A glutamate on one strand of the target, set near a patch of valines and flanked by polar loops, was the most distinctive residue of the site examined here. The target was a phage tail assembly protein from Enterobacteriaceae, possibly a single domain of it, and the binder was an antibody Fv. Every structure and every effect on binding was computed, not measured.

Target sequence: MAQDYHHGVRVVEINEGKRGKTEIAEIVLRKPQSGALRGTRLQAIMDMDVGAMMTIIPRISTPALTAQEMAEMDPADLTALSVEVVTFLLKKSVLAGLPTA

Starting Fv: VH: QVQLVQSGAEVKKPGSSVKVSCKASGYTFTIFSINWVRQAPGQGLEWMGRVFPDGSRTDYAEKFKKRVTITADKSTSTAYMELSSLRSEDTAVYYCARRSDDGSYLLYWGQGTLVTVSS VL: EIVLTQSPDFQSVTPKEKVTITCSANSAIKYLYWYQQKPDQSPKLWVHGATNLASGVPSRFSGSGSGTDFTLTINSLEAEDAATYYCHHYSTSSQTFGGGTKVEIK

Here is the predicted structure of the unmutated complex.
Amino acid sequence: MAQDYHHGVRVVEINEGKRGKTEIAEIVLRKPQSGALRGTRLQAIMDMDVGAMMTIIPRISTPALTAQEMAEMDPADLTALSVEVVTFLLKKSVLAGLPTA
Amino acid sequence: QVQLVQSGAEVKKPGSSVKVSCKASGYTFTIFSINWVRQAPGQGLEWMGRVFPDGSRTDYAEKFKKRVTITADKSTSTAYMELSSLRSEDTAVYYCARRSDDGSYLLYWGQGTLVTVSS
Amino acid sequence: EIVLTQSPDFQSVTPKEKVTITCSANSAIKYLYWYQQKPDQSPKLWVHGATNLASGVPSRFSGSGSGTDFTLTINSLEAEDAATYYCHHYSTSSQTFGGGTKVEIK
Repeated sequence: MAQDYHHGVRVVEINEGKRGKTEIAEIVLRKPQSGALRGTRLQAIMDMDVGAMMTIIPRISTPALTAQEMAEMDPADLTALSVEVVTFLLKKSVLAGLPTA
Repeated sequence: QVQLVQSGAEVKKPGSSVKVSCKASGYTFTIFSINWVRQAPGQGLEWMGRVFPDGSRTDYAEKFKKRVTITADKSTSTAYMELSSLRSEDTAVYYCARRSDDGSYLLYWGQGTLVTVSS
Repeated sequence: EIVLTQSPDFQSVTPKEKVTITCSANSAIKYLYWYQQKPDQSPKLWVHGATNLASGVPSRFSGSGSGTDFTLTINSLEAEDAATYYCHHYSTSSQTFGGGTKVEIK
């Protein structure tokens, strides 16, 4: 089902997440405000640059991930989170598809 | 310290609605969802749903989705659960609960609100 | 939809004896938790990640299992362990509790 993009949290299933003995089953991403983007470039985020993602994801995640946890993250989990970050930055009309000719 | 404080017990007639409140304190309310779990007398626990307090997402258990509305008010740090078209089998203690900081298990629980539905 | 089936529904056990509680899922699950609940109280987390005791839980408790079959064990029952125990599954879209196992001191 399509999810409302305007004011979303995005809940991402995490397959290889742990903090000590506690399994991290999900990470909730909040819609980033402009302050969460500082120190990154919008184009790097749109390109799913790993460095940009390692910067922005800890700022908007619950649980709040550490830099080491980002560096050790399973690549498939990182990709899933990164897709949702990009989705937050897209306008609703872009997500709805192509313009008609 | 995290606290969840619920509204008081209610007695309702069949066919009416009830709205239970859950006031959160001791953390940033918007970071964590609030879950609602009920327990009929002598029975087990049933998850009803959860709300993310910015109001953008609510997940409902299939059993309840047609009759329950779960909401949150960020300005008062309060979540609400409203159950409509009450029946006698809705007599239960209703709990709100929040996950732990790190894990997905429910760590912080309200004191429970008894809702009695009788004709 | 995940369904958790606990067994038995009820046990009356002599002090110091072993208690075994099972929780079976209708399909494989990754995240299972156990809660203890005493009368007129909110549930308390008891075991997380199937095997890890929550803070303050006595070492006489242990959790085990994976996939579809999980067990909570009390190796030597104490009076304060009389309670109802629930297994719980958490996923990104839903949560499910088992029906509970009430444990009494004989």

Residues were numbered sequentially along each chain. In the starting model, the glutamate, target E26, formed salt bridges with heavy-chain R50 and R99 and a hydrogen bond with light-chain Y90. Heavy-chain F52 covered target V9, V11 and V28, while heavy-chain D102 paired with target R19. Light-chain K30, Y31 and N52 bonded to the backbone of the target loops. Each design was built from and compared with the best one so far, termed the reference, which was initially the starting Fv.

Heavy-chain F52→W left predicted binding essentially unchanged. In CDR-H2, tryptophan rested on target V9, V11 and V28 just as phenylalanine had, although heavy-chain S56 lost its hydrogen bond to the backbone of target V9. The hydrophobic patch apparently had room for the larger ring without rewarding it, and the reference was retained.

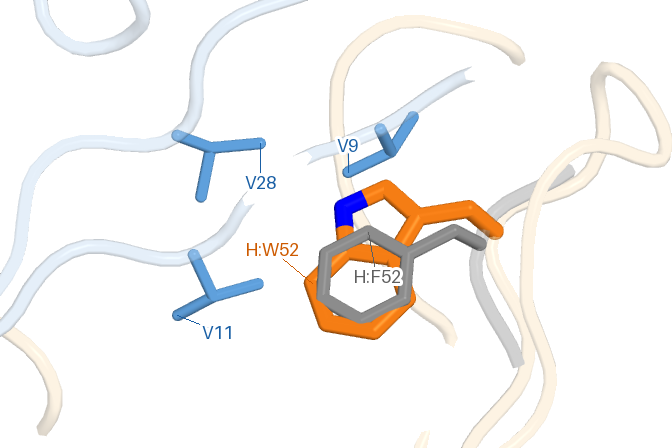
Heavy-chain F52→W beside target V9, V11 and V28, with the old side chain in gray, the new one in orange and target residues in blue. Throughout, dashed lines are the polar contacts of just the one model drawn; the text follows the consensus of the predictions, so the two can differ.

Light-chain H48→Q performed about as well as the reference in silico. The framework histidine had lain against target K21 and T22, whereas glutamine reached only T22. The contact with the lysine therefore seemed to contribute little, but with nothing gained, the substitution was not kept.

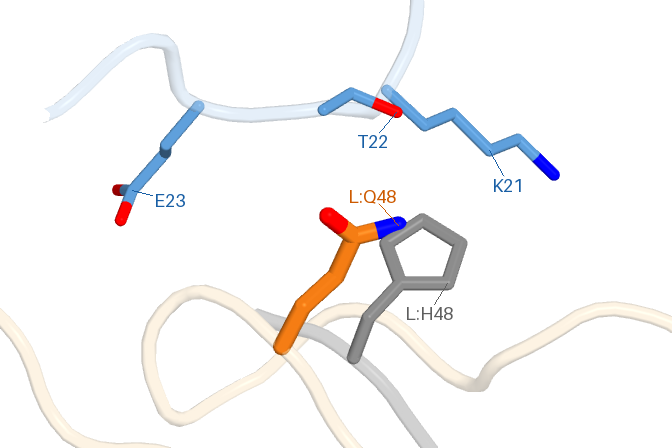
Light-chain H48→Q with target K21, T22 and E23.

Heavy-chain R57→G together with heavy-chain D101→N was predicted to impair binding severely. The arginine, in CDR-H2, had leaned on target V11, and the aspartate, in CDR-H3, had only grazed target P63. The new design could not be placed reliably on the target. Glycine removes a side chain and loosens the backbone, while asparagine removes a charge, and either could have been responsible.

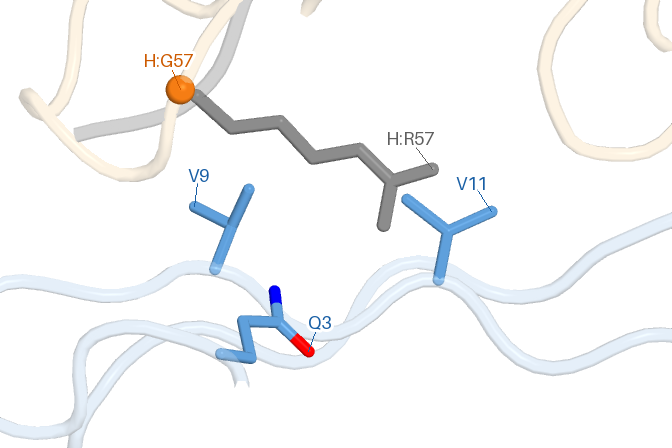
Heavy-chain R57→G, laid onto the reference pose, with target Q3, V9 and V11.

The pairing of heavy-chain S104→V with light-chain Y90→F also underperformed badly in silico, and no dependable model of the complex emerged. The CDR-H3 serine had sat at the fringe of target A25 and E26, and the CDR-L3 tyrosine had both touched and hydrogen-bonded to E26. Phenylalanine lacks the hydroxyl for that bond, and valine adds branched, nonpolar bulk nearby. Both plausibly made the surroundings less hospitable to a carboxylate, though their effects could not be separated.

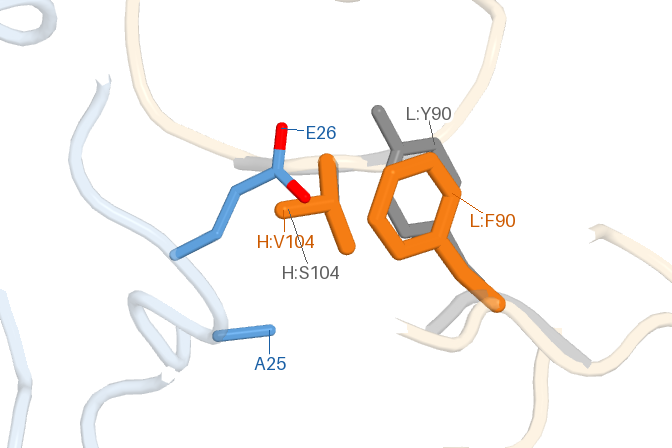
Heavy-chain S104→V and light-chain Y90→F, laid onto the reference pose, with target A25 and E26.

With heavy-chain I31→L, predicted binding was stronger. In CDR-H1, isoleucine had contacted target T62 and bonded to it through the backbone; leucine gave up these interactions and settled against target R30. Because leucine branches farther from the backbone, it may have been better shaped to meet the aliphatic stem of that arginine. This design became the reference.

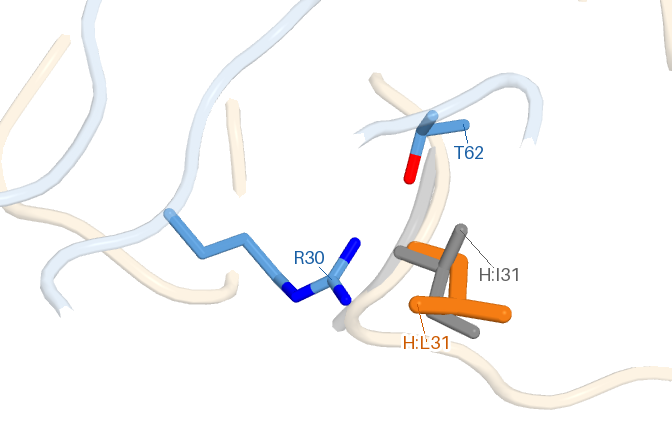
Heavy-chain I31→L with target R30 and T62.

Heavy-chain D102→M combined with light-chain T92→N was expected to reduce affinity sharply. The CDR-H3 aspartate had formed a salt bridge with target R19, and the CDR-L3 threonine had rested on target V11 and E13. No convincing bound arrangement was found afterwards. Methionine cannot supply the opposing charge and asparagine is a more polar neighbor for a valine, so there were grounds to suspect both substitutions.

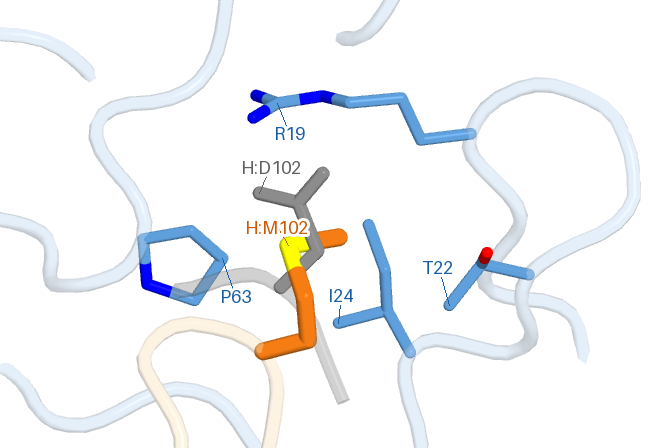
Heavy-chain D102→M with target R19, T22, I24 and P63.

Heavy-chain S104→F, made alone, was predicted to diminish binding greatly. Serine had scarcely reached target A25 and E26, yet with phenylalanine in its place the Fv had no well-defined position on the target. The likeliest reading was that this spot had little room for nonpolar bulk, which also fitted the earlier design containing valine there. A residue with few contacts was thus not necessarily free to vary.

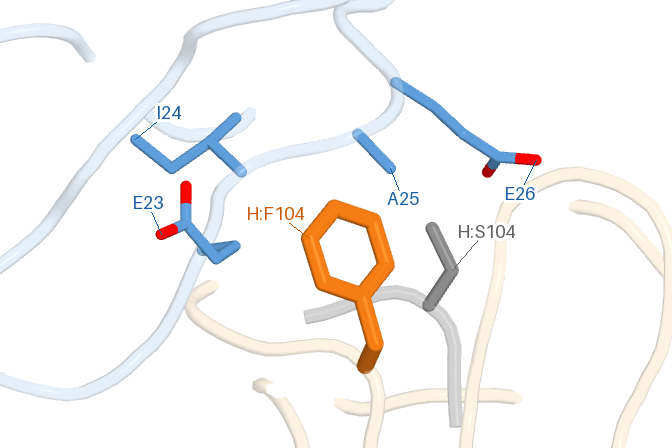
Heavy-chain S104→F with target E23, I24, A25 and E26.

For heavy-chain F52→Y with heavy-chain S100→A, predicted binding was much weaker. Tyrosine kept target V11 and V28, lost V9 and formed a hydrogen bond to target E26. Heavy-chain S104 gained a bond to the backbone of target A25, but the salt bridge between heavy-chain R99 and target E26 disappeared. Neither residue at position 100 made lasting contact with the target. The new hydroxyl may have disrupted the network around the glutamate, or alanine may have altered CDR-H3 next to R99. In either case, the added hydrogen bonds did not make up for the loss.

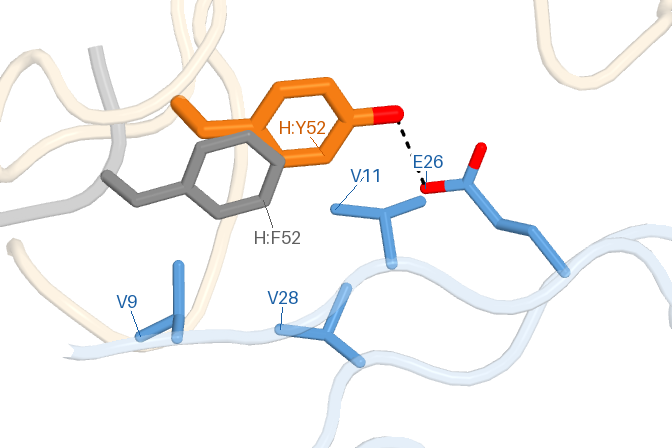
Heavy-chain F52→Y with target V9, V11, E26 and V28.

Heavy-chain R57→L with heavy-chain S100→D outperformed the reference in silico. Arginine had been lying on target V9 and V11. Leucine contacted target Q3, H7 and V9 and made a backbone hydrogen bond to H7, while heavy-chain D54 also came to rest on V9. The new aspartate at position 100 merely brushed target T22. The contacts suggested a closer fit of CDR-H2 to the target's N-terminal segment, but the gain could not be assigned to either substitution alone. Both were carried forward in the new reference.

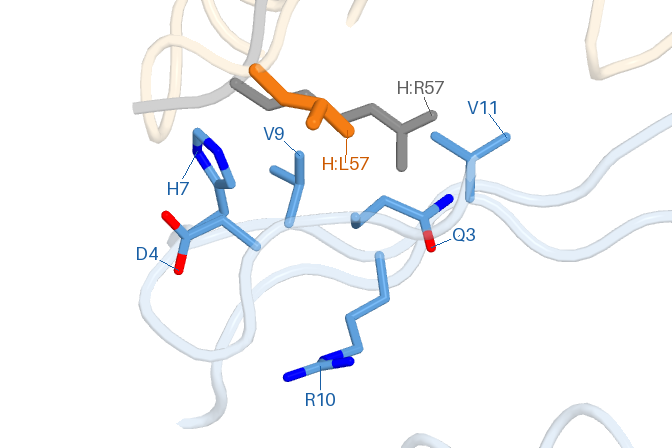
Heavy-chain R57→L with target Q3, D4, H7, V9, R10 and V11.

Light-chain K30→E was predicted to impair binding markedly. The CDR-L1 lysine had lain along target N15 and hydrogen-bonded to its backbone, whereas glutamate made only glancing contact. A carboxylate cannot donate a hydrogen bond to a backbone carbonyl, and the reversed charge may also have been repelled by the adjacent target E16.

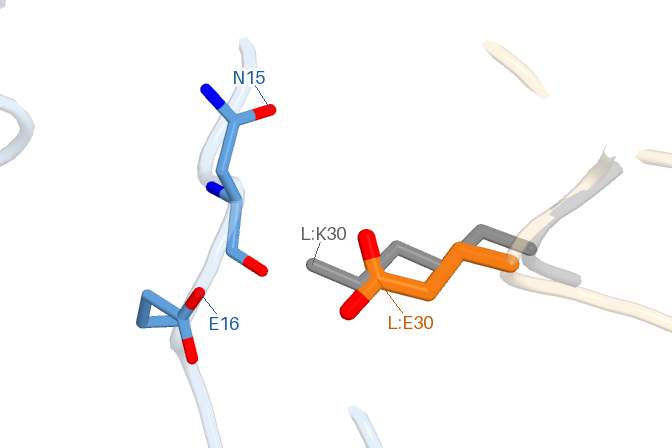
Light-chain K30→E with target N15 and E16.

A design carrying heavy-chain F52→V and heavy-chain G103→R fell far short of the reference in silico, leaving the binding mode unresolved. Valine was probably too short to span target V9, V11 and V28 as phenylalanine had. The CDR-H3 glycine had only skimmed target T22 and E23, but arginine might have crowded that loop or restricted the backbone. Either change could have sufficed.

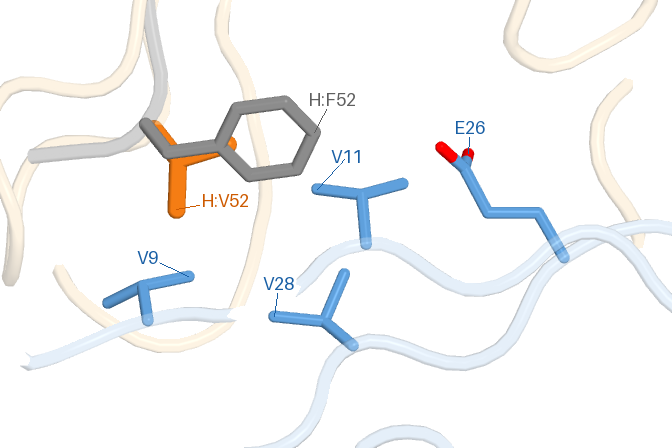
Heavy-chain F52→V with target V9, V11, E26 and V28.

Heavy-chain D102→E alongside light-chain T92→V was expected to reduce affinity. Glutamate preserved the salt bridge to target R19, and valine lay on target V11 and E13 as threonine had, so the contacts did not explain the decline. A longer, more flexible acid or a missing hydroxyl may have carried a cost, but conservative chemistry was evidently no guarantee of an equal result.

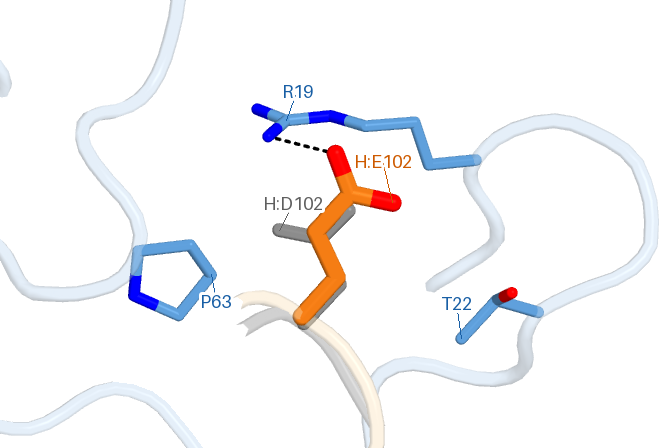
Heavy-chain D102→E with target R19, T22 and P63.

Heavy-chain F52→W, now made in a reference containing heavy-chain L31, L57 and D100, was predicted to boost binding. Tryptophan again covered the same target valines as phenylalanine: V9, V11 and V28. The visible difference lay in light-chain T92, which left target V11 and formed a hydrogen bond to target E26. Since the same substitution had been neutral before, its value appeared to depend on the intervening changes, perhaps through a small shift in how the Fv sat. This design replaced the reference.

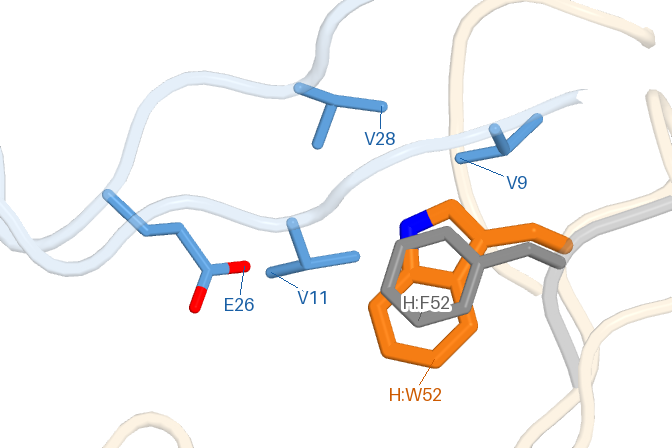
Heavy-chain F52→W with target V9, V11, E26 and V28.

Predicted binding was weaker with light-chain T92→P. Proline touched target E13 but could not maintain threonine's hydrogen bond to target E26, and heavy-chain R50 lost its salt bridge to E26 as well. The partners of the glutamate thus seemed interdependent, although proline may also have reshaped CDR-L3.

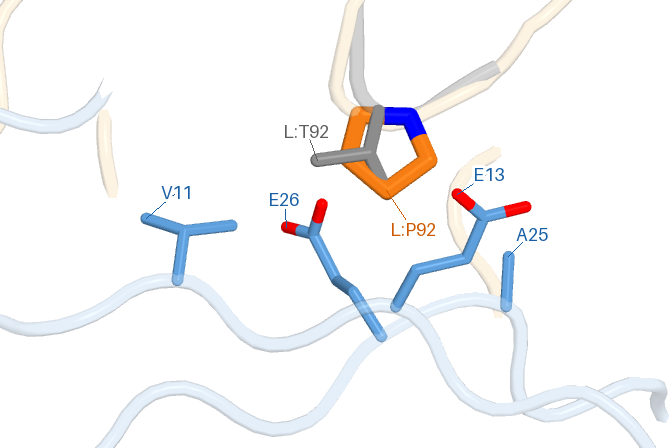
Light-chain T92→P with target V11, E13, A25 and E26.

Light-chain N52→K underperformed by a wide margin in silico. The CDR-L2 asparagine had rested on target K21 and hydrogen-bonded to its backbone. Lysine kept the contact but exchanged the bond for a salt bridge to target E23, and light-chain T92 regained contact with target E13. A flexible ion pair was apparently a poor replacement for a short amide bonded to the backbone, possibly because it also put a positive charge beside K21.

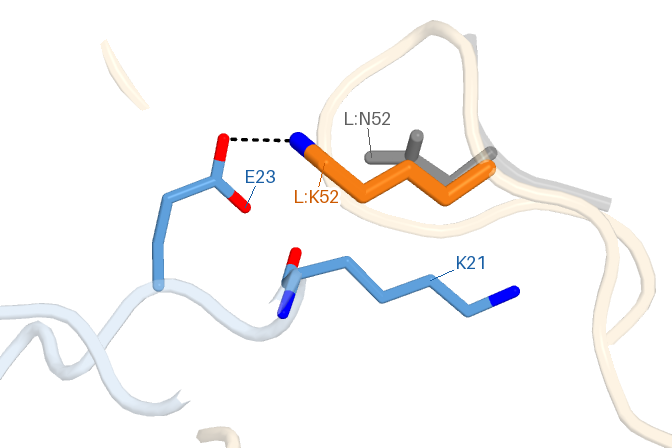
Light-chain N52→K with target K21 and E23.

Light-chain N52→R with light-chain Y90→E was predicted to diminish binding drastically, and no credible complex was obtained. Arginine, like lysine, replaced the amide that had bonded to target K21 with a long cation. Glutamate removed the ring that had lain on target A25 and E26, along with its hydrogen bond, and would have set one negative charge against another. Both were plausible liabilities, and the reference stood.

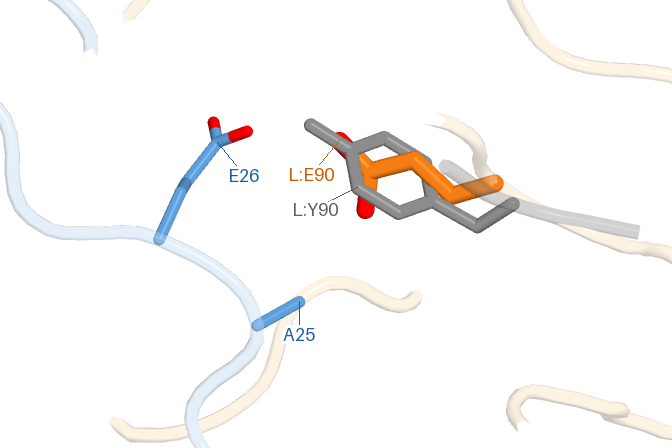
Light-chain Y90→E, laid onto the reference pose, with target A25 and E26.

The best design overall carried heavy-chain I31→L, F52→W, R57→L and S100→D, with the light chain unaltered. Its interface was modelled with confidence, and its predicted binding was much stronger than that of the starting Fv.

Final Fv: VH: QVQLVQSGAEVKKPGSSVKVSCKASGYTFTLFSINWVRQAPGQGLEWMGRVWPDGSLTDYAEKFKKRVTITADKSTSTAYMELSSLRSEDTAVYYCARRDDDGSYLLYWGQGTLVTVSS VL: EIVLTQSPDFQSVTPKEKVTITCSANSAIKYLYWYQQKPDQSPKLWVHGATNLASGVPSRFSGSGSGTDFTLTINSLEAEDAATYYCHHYSTSSQTFGGGTKVEIK

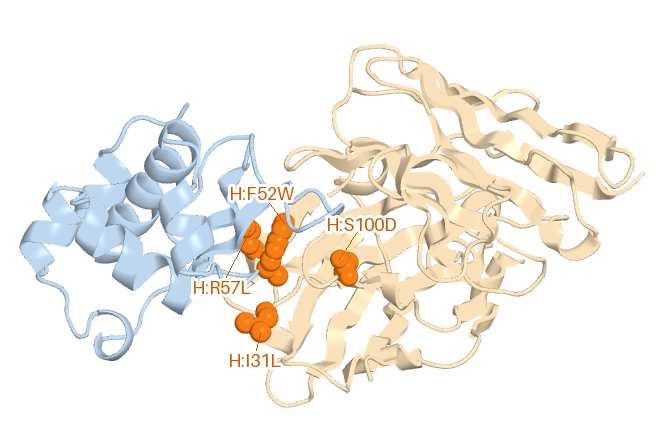
The whole final complex, with the target in pale blue, the binder in pale orange and side chains that differ from the start as orange spheres.

Taken together, the predictions favored a binder that surrounded target E26 with positive charges from heavy-chain R50 and R99 and hydroxyls from light-chain Y90 and T92. Target V9, V11 and V28 were best covered by a large aromatic residue at heavy-chain 52, with tryptophan preferred once the other heavy-chain changes were present. Leucine was favored at heavy-chain 31, against target R30, and, in company with heavy-chain D100, at heavy-chain 57, against target H7. Along the loops, the models favored retaining heavy-chain D102 opposite target R19, and light-chain K30 and N52 as partners for the backbone of target N15 and K21. The clearest things to avoid were a bulky ring at heavy-chain 104, an acid at light-chain 30, a long cation at light-chain 52 and proline at light-chain 92. More generally, new polar contacts did not pay in these models when established ones, to the glutamate or to the target's backbone, were lost in exchange.